Student: A phenylalanine sits in a loop of the target, a DUF4806 domain-containing protein from Aphidinae. How does the starting minibinder meet it?

Target sequence: MSADCPLPIDNEIDLNILEDKTLGDLKFKNNLIHELSCVGGKHLKAAVKRIMSKLFTNSFLSMFSFSGKKGKKKFCDLFILPIILKSIKKQLKFKNTSDHEIEEPIKIYLAQAPFADKNKK

Starting binder: MSEEEEGLSEEERKELRKKQAADLIETFRDFYSIAVRRKAGKNLEGREEGRRLAKIVENMAKTMKELAPDDKELQKEFKKGVEELIKLLLS

The predicted pose of the binder on its target:
């Protein structure tokens, strides 16, 4: 399943392909949710970071903010967002976590994406 | 879909299709809510994206007929929702 989809996503064409598959192919959607639910993470923030880094490059994410501030693209309007939310809630320790609680570390990850590769040094 | 049914009893196949129909309804609901937000925020980036998405949604109505062939009320209600969403995407 994951081998049929180019992850991490680094451009809008590949994002559209991924999202179209999650909408049009229920087997693909459920397999992706399962894979993302297995990345682990001791705490919510760590699990979210692992999912985001598996799905996207930081350079691509630098084009987004969660709500689309300052001319950036809106992450909250992506069809992949429900997939991320479901993937977190599929993990037993996070099954009762609200969407809002999951979205907060997503916002933080997006805000940090423009600087993430510069901190490798 | 038919590959997941391989080796299953008839009762197991019916149960799988019920689960898949519920998954499709959930997928449609998520898609609808995002499409409404995108339209309200004018984030649909032109008529080409609306037409592309409308094609995907139209196929969902066909898929529901396959998953729930004996539930005509569900098919009708789902198709009605699909038609509403297509109007939004193309408006």
């Amino acid at each position: 399943m994951s081998a049929d989809c180019p992850l991490p996503i680094d451009n809008e064409i590949d994002l559209n392909i991924l999202e179209d598959k999650t909408l049009g192919d229920l087997k693909f959607k459920n397999n992706l949710i399962h894979e993302l639910s297995c990345v682990g993470g001791k705490h919510l923030k760590a699990a979210v970071k692992r999912i985001m880094s598996k799905l996207f490059t930081n350079s691509f994410l630098s084009m987004f903010s969660f709500s689309g501030k300052k001319g950036k693209k809106k992450f909250c309007d992506l069809f992949i967002l429900p997939i991320i939310l479901k993937s977190i809630k599929k993990q037993l320790k996070f099954k009762n976590t609200s969407d809002h609680e999951i979205e907060e570390p997503i916002k933080i990850y997006l805000a940090q994406a423009p600087f993430a590769d510069k901190n490798k040094k | 879909m038919s590959e997941e049914e391989e080796g299953l009893s008839e009762e197991e196949r019916k149960e799988l299709r019920k689960k898949q129909a519920a998954d499709l309804i959930e997928t449609f609901r998520d898609f609808y809510s995002i499409a409404v937000r995108r339209k309200a925020g004018k984030n649909l980036e032109g008529r080409e994206e609306g037409r592309r998405l409308a094609k995907i949604v139209e196929n969902m109505a066909k898929t529901m007929k396959e998953l729930a062939p004996d539930d005509k009320e569900l098919q009708k209600e789902f198709k009605k929702g699909v038609e509403e969403l297509i109007k939004l995407l193309l408006s």

Tutor: Binder Phe31, Ile34, Arg38 and Leu53 gather around that residue, target Phe79. Every structure and outcome here is a computed prediction, with nothing measured experimentally.

Student: How does binder mutant p.Phe31Arg rank against the starting design?

Tutor: Far below it in predicted binding. Phe31, on the first helix, rests against target Leu23 and Phe79. With arginine, no reliable placement emerges, probably because a charge suits this greasy patch poorly.

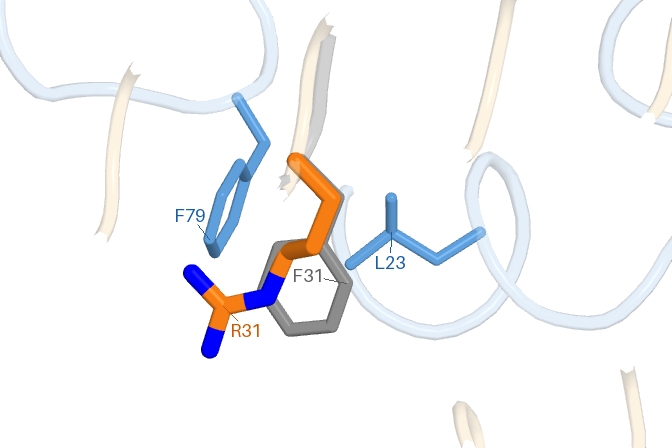
The p.Phe31Arg edit beside target Leu23 and Phe79, with the old side chain gray, the new orange and target residues blue. Dashes in these pictures mark polar contacts in a single prediction; some don't hold up in repeat predictions, and the text doesn't count them.

Student: Would p.Arg37Leu + p.Arg52Gln disrupt binding?

Tutor: Yes, predicted binding suffers badly. Binder Arg37 forms a salt bridge with target Asp77 and a hydrogen bond to target Cys76's backbone; leucine only grazes them. On the second helix, Gln52 loses arginine's bridge to target Asp20. Binder Arg38 gains one to target Glu19, apparently too little compensation. Neither edit can be blamed alone.

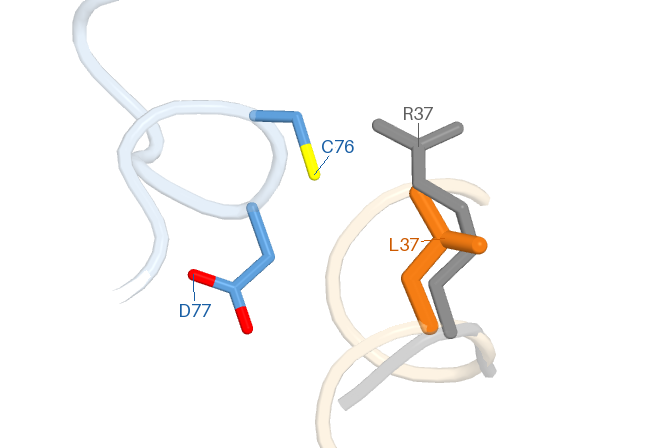
The p.Arg37Leu edit with target Cys76 and Asp77.

Student: Does p.Arg37Tyr loosen the binder's hold?

Tutor: Yes, the modelled hold is reduced. Tyrosine lies against target Cys76 and Asp77 without the hydrogen bond or salt bridge, suggesting that bulk cannot replace them.

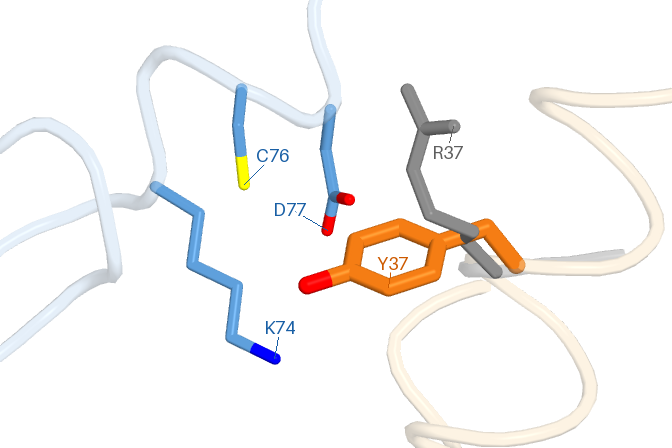
The p.Arg37Tyr edit with target Lys74, Cys76 and Asp77.

Student: Does p.Ala35Ser push affinity up or down?

Tutor: Up, by prediction, so this becomes the running best. Alanine on the first helix has no lasting target contact, while serine brushes target Phe79. Binder Asp23 also gains a salt bridge to target Lys29. So light a touch hardly explains the gain.

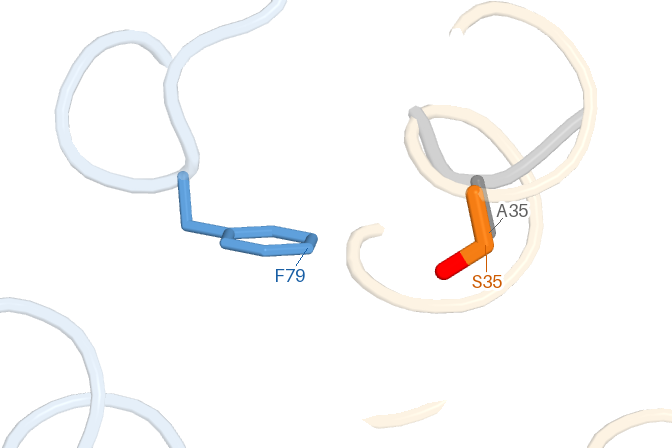
The p.Ala35Ser edit with target Phe79.

Student: Where does p.Asp23Gln stand against the running best?

Tutor: About level in predicted binding, so Asp23 stays. Glutamine keeps the hydrogen bond to target Asn30 but loses the bridge to target Lys29. Binder Glu26 takes up that lysine, perhaps compensating.

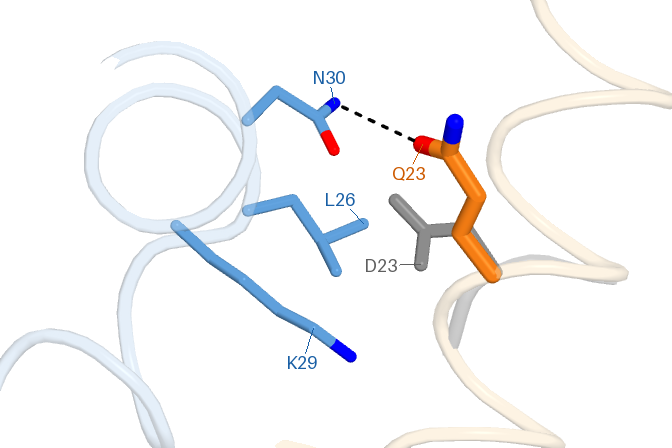
The p.Asp23Gln edit with target Leu26, Lys29 and Asn30.

Student: Would p.Glu4Tyr interfere with binding?

Tutor: No, predicted binding looks undisturbed, and Glu4 stays. From a loop near the binder's N-terminus, glutamate leans on target Lys27, which tyrosine only skims. That contact seems to matter little.

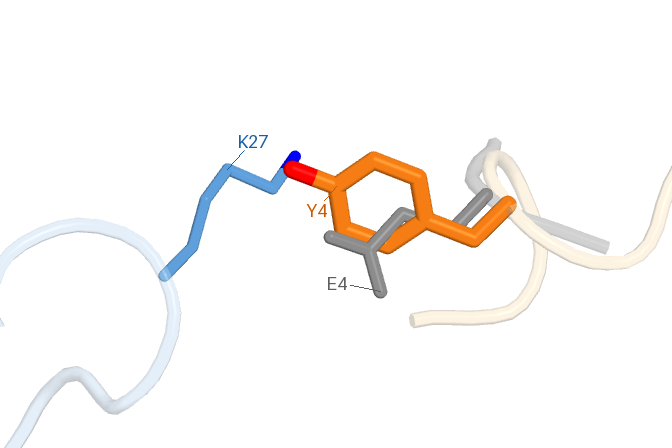
The p.Glu4Tyr edit with target Lys27.

Student: Does p.Arg38Gly reduce the hold?

Tutor: Yes, the computed hold weakens. Binder Arg38 hydrogen-bonds to target Asp77's backbone and lies along that residue and target Phe79. Glycine retains only a faint touch on Asp77, and may also destabilize the helix.

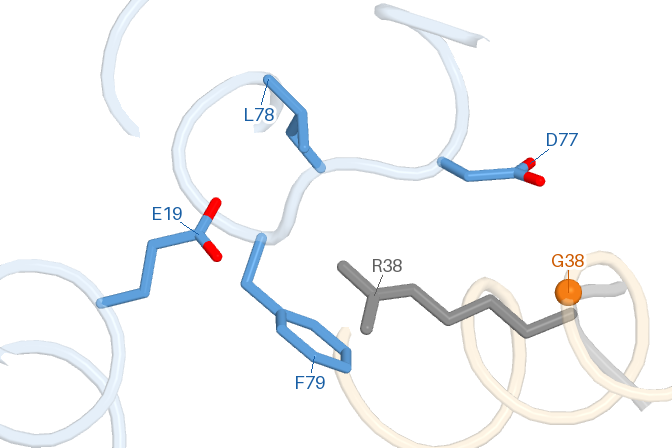
The p.Arg38Gly edit with target Glu19, Asp77, Leu78 and Phe79.

Student: Which way does p.Asp30Tyr + p.Met60Ile move affinity?

Tutor: Sharply down, in the prediction. Binder Asp30 sits against target Pro82 and bridges to target Lys86, while Met60, on the second helix, meets target Leu23. The mutant cannot be placed with confidence. Lost charge pairing or altered packing could be responsible, but the edits are not separated.

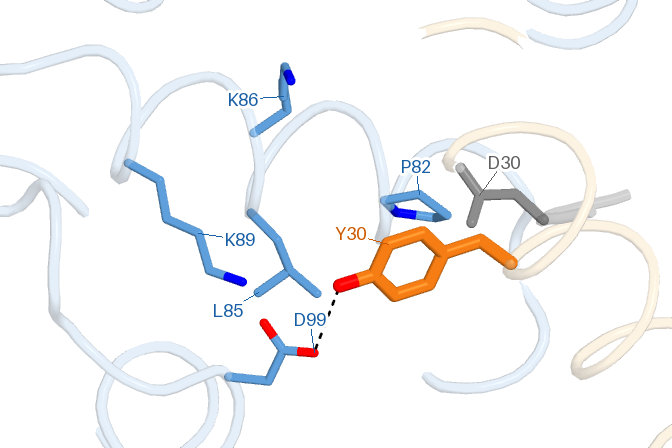
The p.Asp30Tyr edit with target Pro82, Lys86 and nearby residues.

Student: How should p.Phe31Tyr be ranked?

Tutor: Below the running best in predicted binding. Tyrosine still contacts target Leu23 and Phe79, but its hydroxyl may be unwelcome among these nonpolar side chains, like arginine's charge.

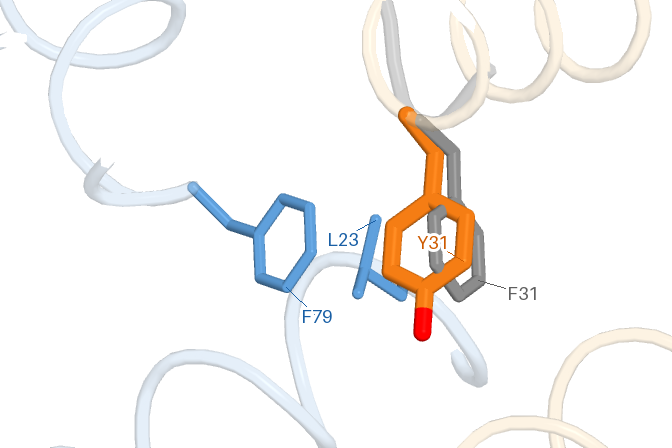
The p.Phe31Tyr edit with target Leu23 and Phe79.

Student: Would p.Gln20Val disturb binding?

Tutor: Yes, severely, the prediction says. Binder Gln20 only brushes target Leu26, yet the mutant has no dependable bound arrangement. Contacts don't explain this, though valine's low helix propensity might contribute.

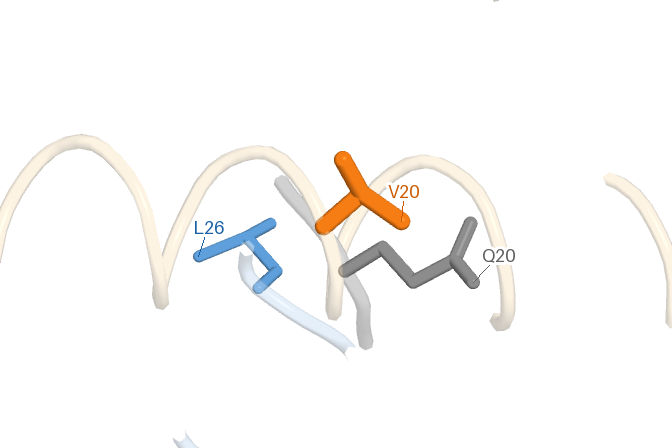
The p.Gln20Val edit with target Leu26, the mutant overlaid on the earlier design's pose.

Student: Does p.Leu16Phe + p.Asn43Glu weaken the hold?

Tutor: No, the predicted hold becomes firmer, and both edits join the running best. Neither leucine nor phenylalanine at binder position 16 keeps a target contact. Binder Asn43, in a loop, by now only grazes target Lys74 and Asp77; glutamate settles against both and bridges to Lys74. That pairing may outweigh repulsion from Asp77 and the loss of binder Asp23's bridge to target Lys29, though neither edit is tested alone.

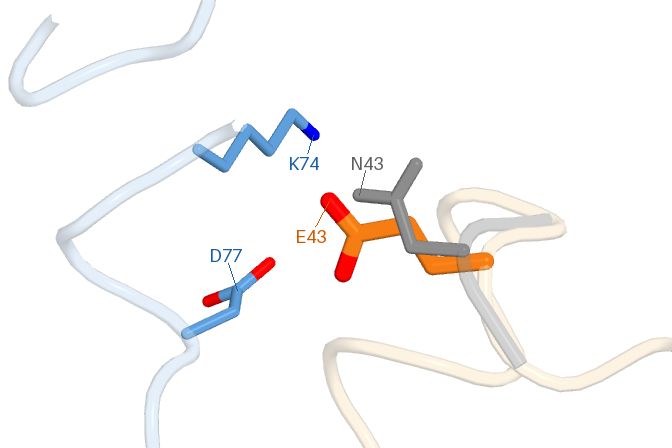
The p.Asn43Glu edit with target Lys74 and Asp77.

Student: Does p.Ile34Thr raise or lower affinity?

Tutor: It lowers predicted affinity. Binder Ile34 spans target Asp77, Phe79 and Pro82; the smaller, more polar threonine loses Pro82, probably underfilling the space. The drop comes despite added bridges from binder Asp23 to target Lys29 and binder Glu26 to target Lys86.

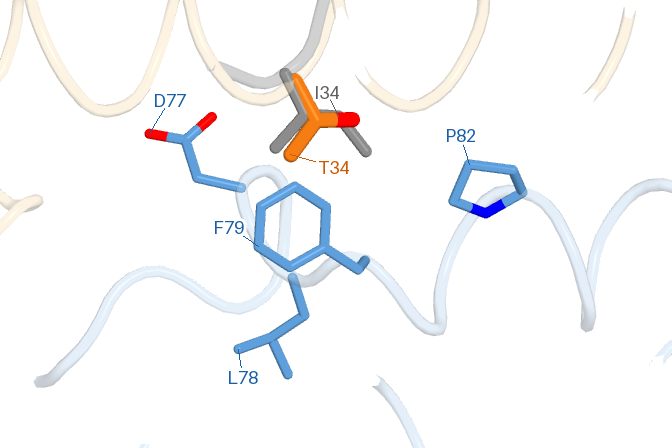
The p.Ile34Thr edit with target Asp77, Leu78, Phe79 and Pro82.

Student: Where does p.Arg29Asn rank?

Tutor: Roughly level with the running best in modelled binding, so Arg29 stays. Neither side chain at this first-helix position engages the target steadily. Binder Asp23 regains its bridge to target Lys29 without evident benefit.

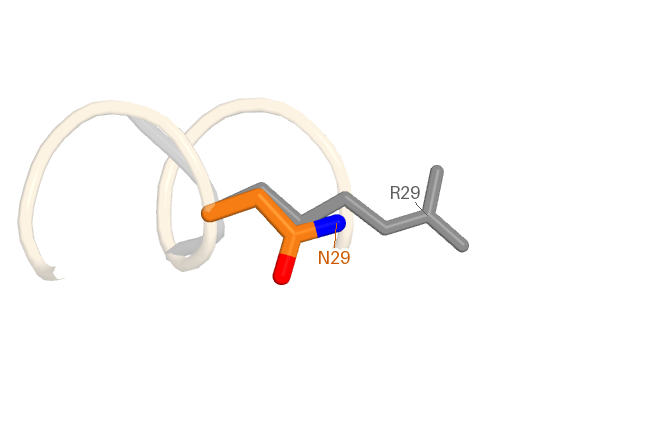
The p.Arg29Asn edit, with no target residue near enough to draw.

Student: Would p.Ile34Met disrupt binding?

Tutor: Yes, predicted binding falls steeply. Methionine reaches target Asp77, Phe79 and Pro82 just as isoleucine does, and the same extra bridges appear as with threonine. The contacts leave the loss unexplained; perhaps this spot needs isoleucine's combination of branched shape and nonpolar bulk.

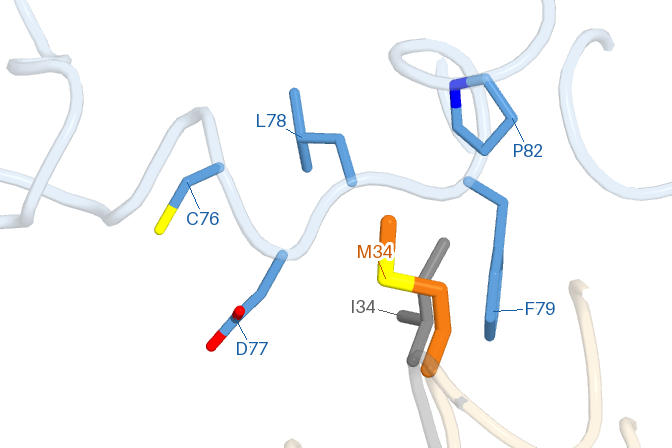
The p.Ile34Met edit with target Cys76, Asp77, Leu78, Phe79 and Pro82.

Student: Does p.Phe31Val slacken the hold?

Tutor: No, the expected hold is about the same, and the edit is not kept. Valine still meets target Leu23 and Phe79, so an aromatic ring seems unnecessary.

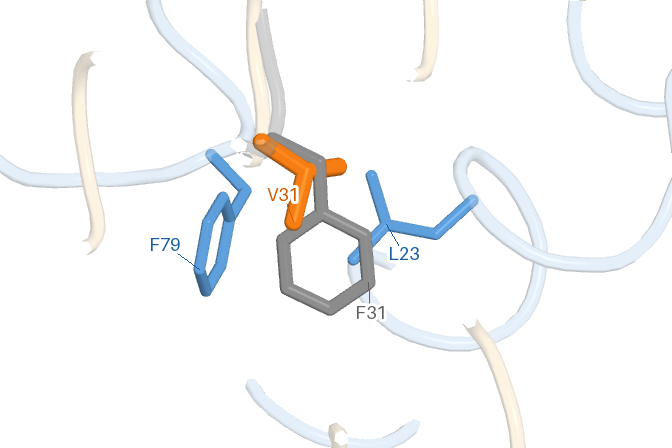
The p.Phe31Val edit with target Leu23 and Phe79.

Student: Does p.Thr27Trp + p.Leu67Ile send affinity up or down?

Tutor: Down, as computed. Binder Thr27 touches target Leu23 and hydrogen-bonds to target Lys29. Tryptophan trades that bond for one to target Thr22's backbone and spreads to target Pro82, Ile83 and Lys86. On the second helix, Ile67 loses leucine's faint contact with target Leu26. The bridges from binder Asp23 and Glu26 reappear, but binder Glu4, Glu26 and Glu43 lose packing. Tryptophan may crowd the interface, although its effect is not isolated.

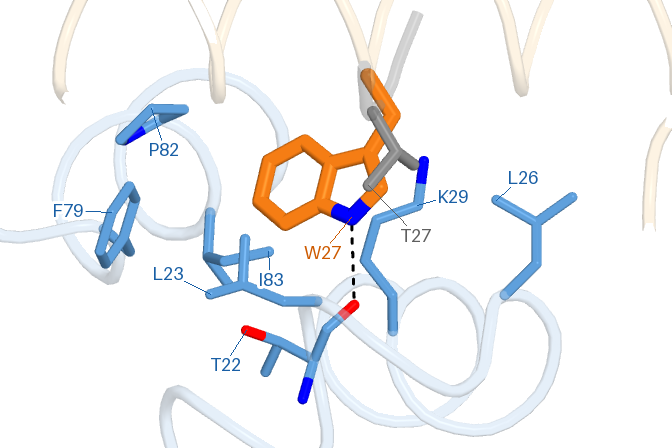
The p.Thr27Trp edit with target Thr22, Leu23, Lys29, Pro82, Ile83 and their neighbors.

Student: How does p.Phe31Met compare with the running best?

Tutor: It ranks higher in predicted binding and is kept. Methionine maintains contact with target Leu23 and Phe79, although binder Leu24 loses target Leu26 and binder Met60 loses target Leu23. Contacts alone don't explain the gain, but a flexible nonpolar chain may fit better than a ring or a short branch.

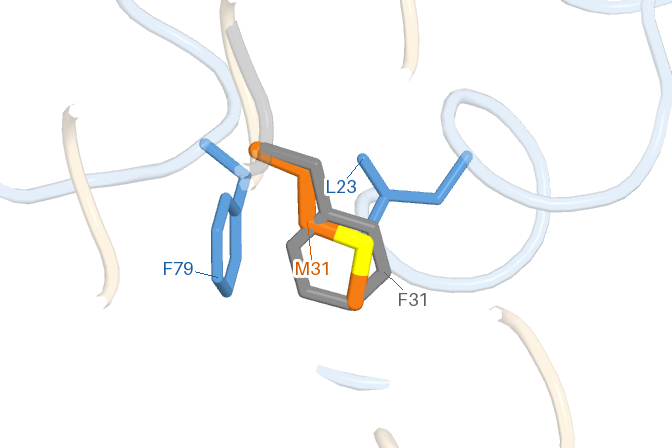
The p.Phe31Met edit with target Leu23 and Phe79.

Student: Which design is best overall?

Tutor: The one carrying p.Leu16Phe + p.Phe31Met + p.Ala35Ser + p.Asn43Glu. Its predicted binding is far better than the starting design's, with a confidently modelled interface.

Final binder: MSEEEEGLSEEERKEFRKKQAADLIETFRDMYSISVRRKAGKELEGREEGRRLAKIVENMAKTMKELAPDDKELQKEFKKGVEELIKLLLS

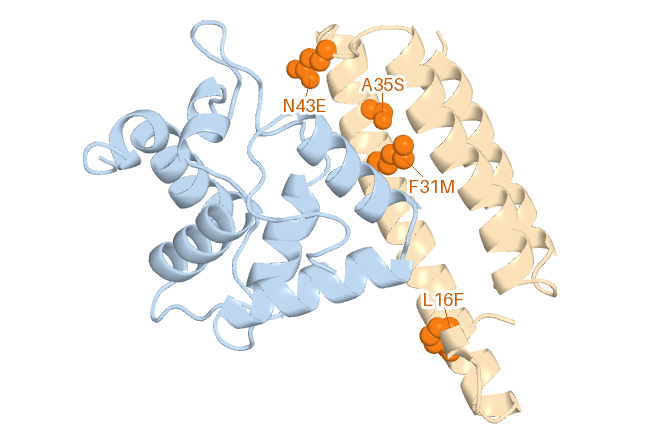
The final complex, with the target pale blue, the binder pale orange and side chains that differ from the start as orange spheres.

Student: What does this target want from a binder?

Tutor: The predictions favor nonpolar cover over target Leu23, Phe79 and Pro82: methionine at binder position 31 and isoleucine at 34, alongside binder Leu53 and Ile56. Around it, they favor binder Arg37 and Arg38 against target Asp77, and Ser35 nearby. With less certainty, since these change only in paired edits, they favor binder Thr27 bonding to target Lys29, and binder Asp30, Glu43 and Arg52 pairing with target Lys86, Lys74 and Asp20, respectively.

Binder positions 4, 23 and 29 tolerate the substitutions tried. The predictions argue against charge or a hydroxyl at 31, threonine or methionine at 34, tyrosine at 37, glycine at 38 and valine at 20. Extra contacts alone do not assure better predicted binding.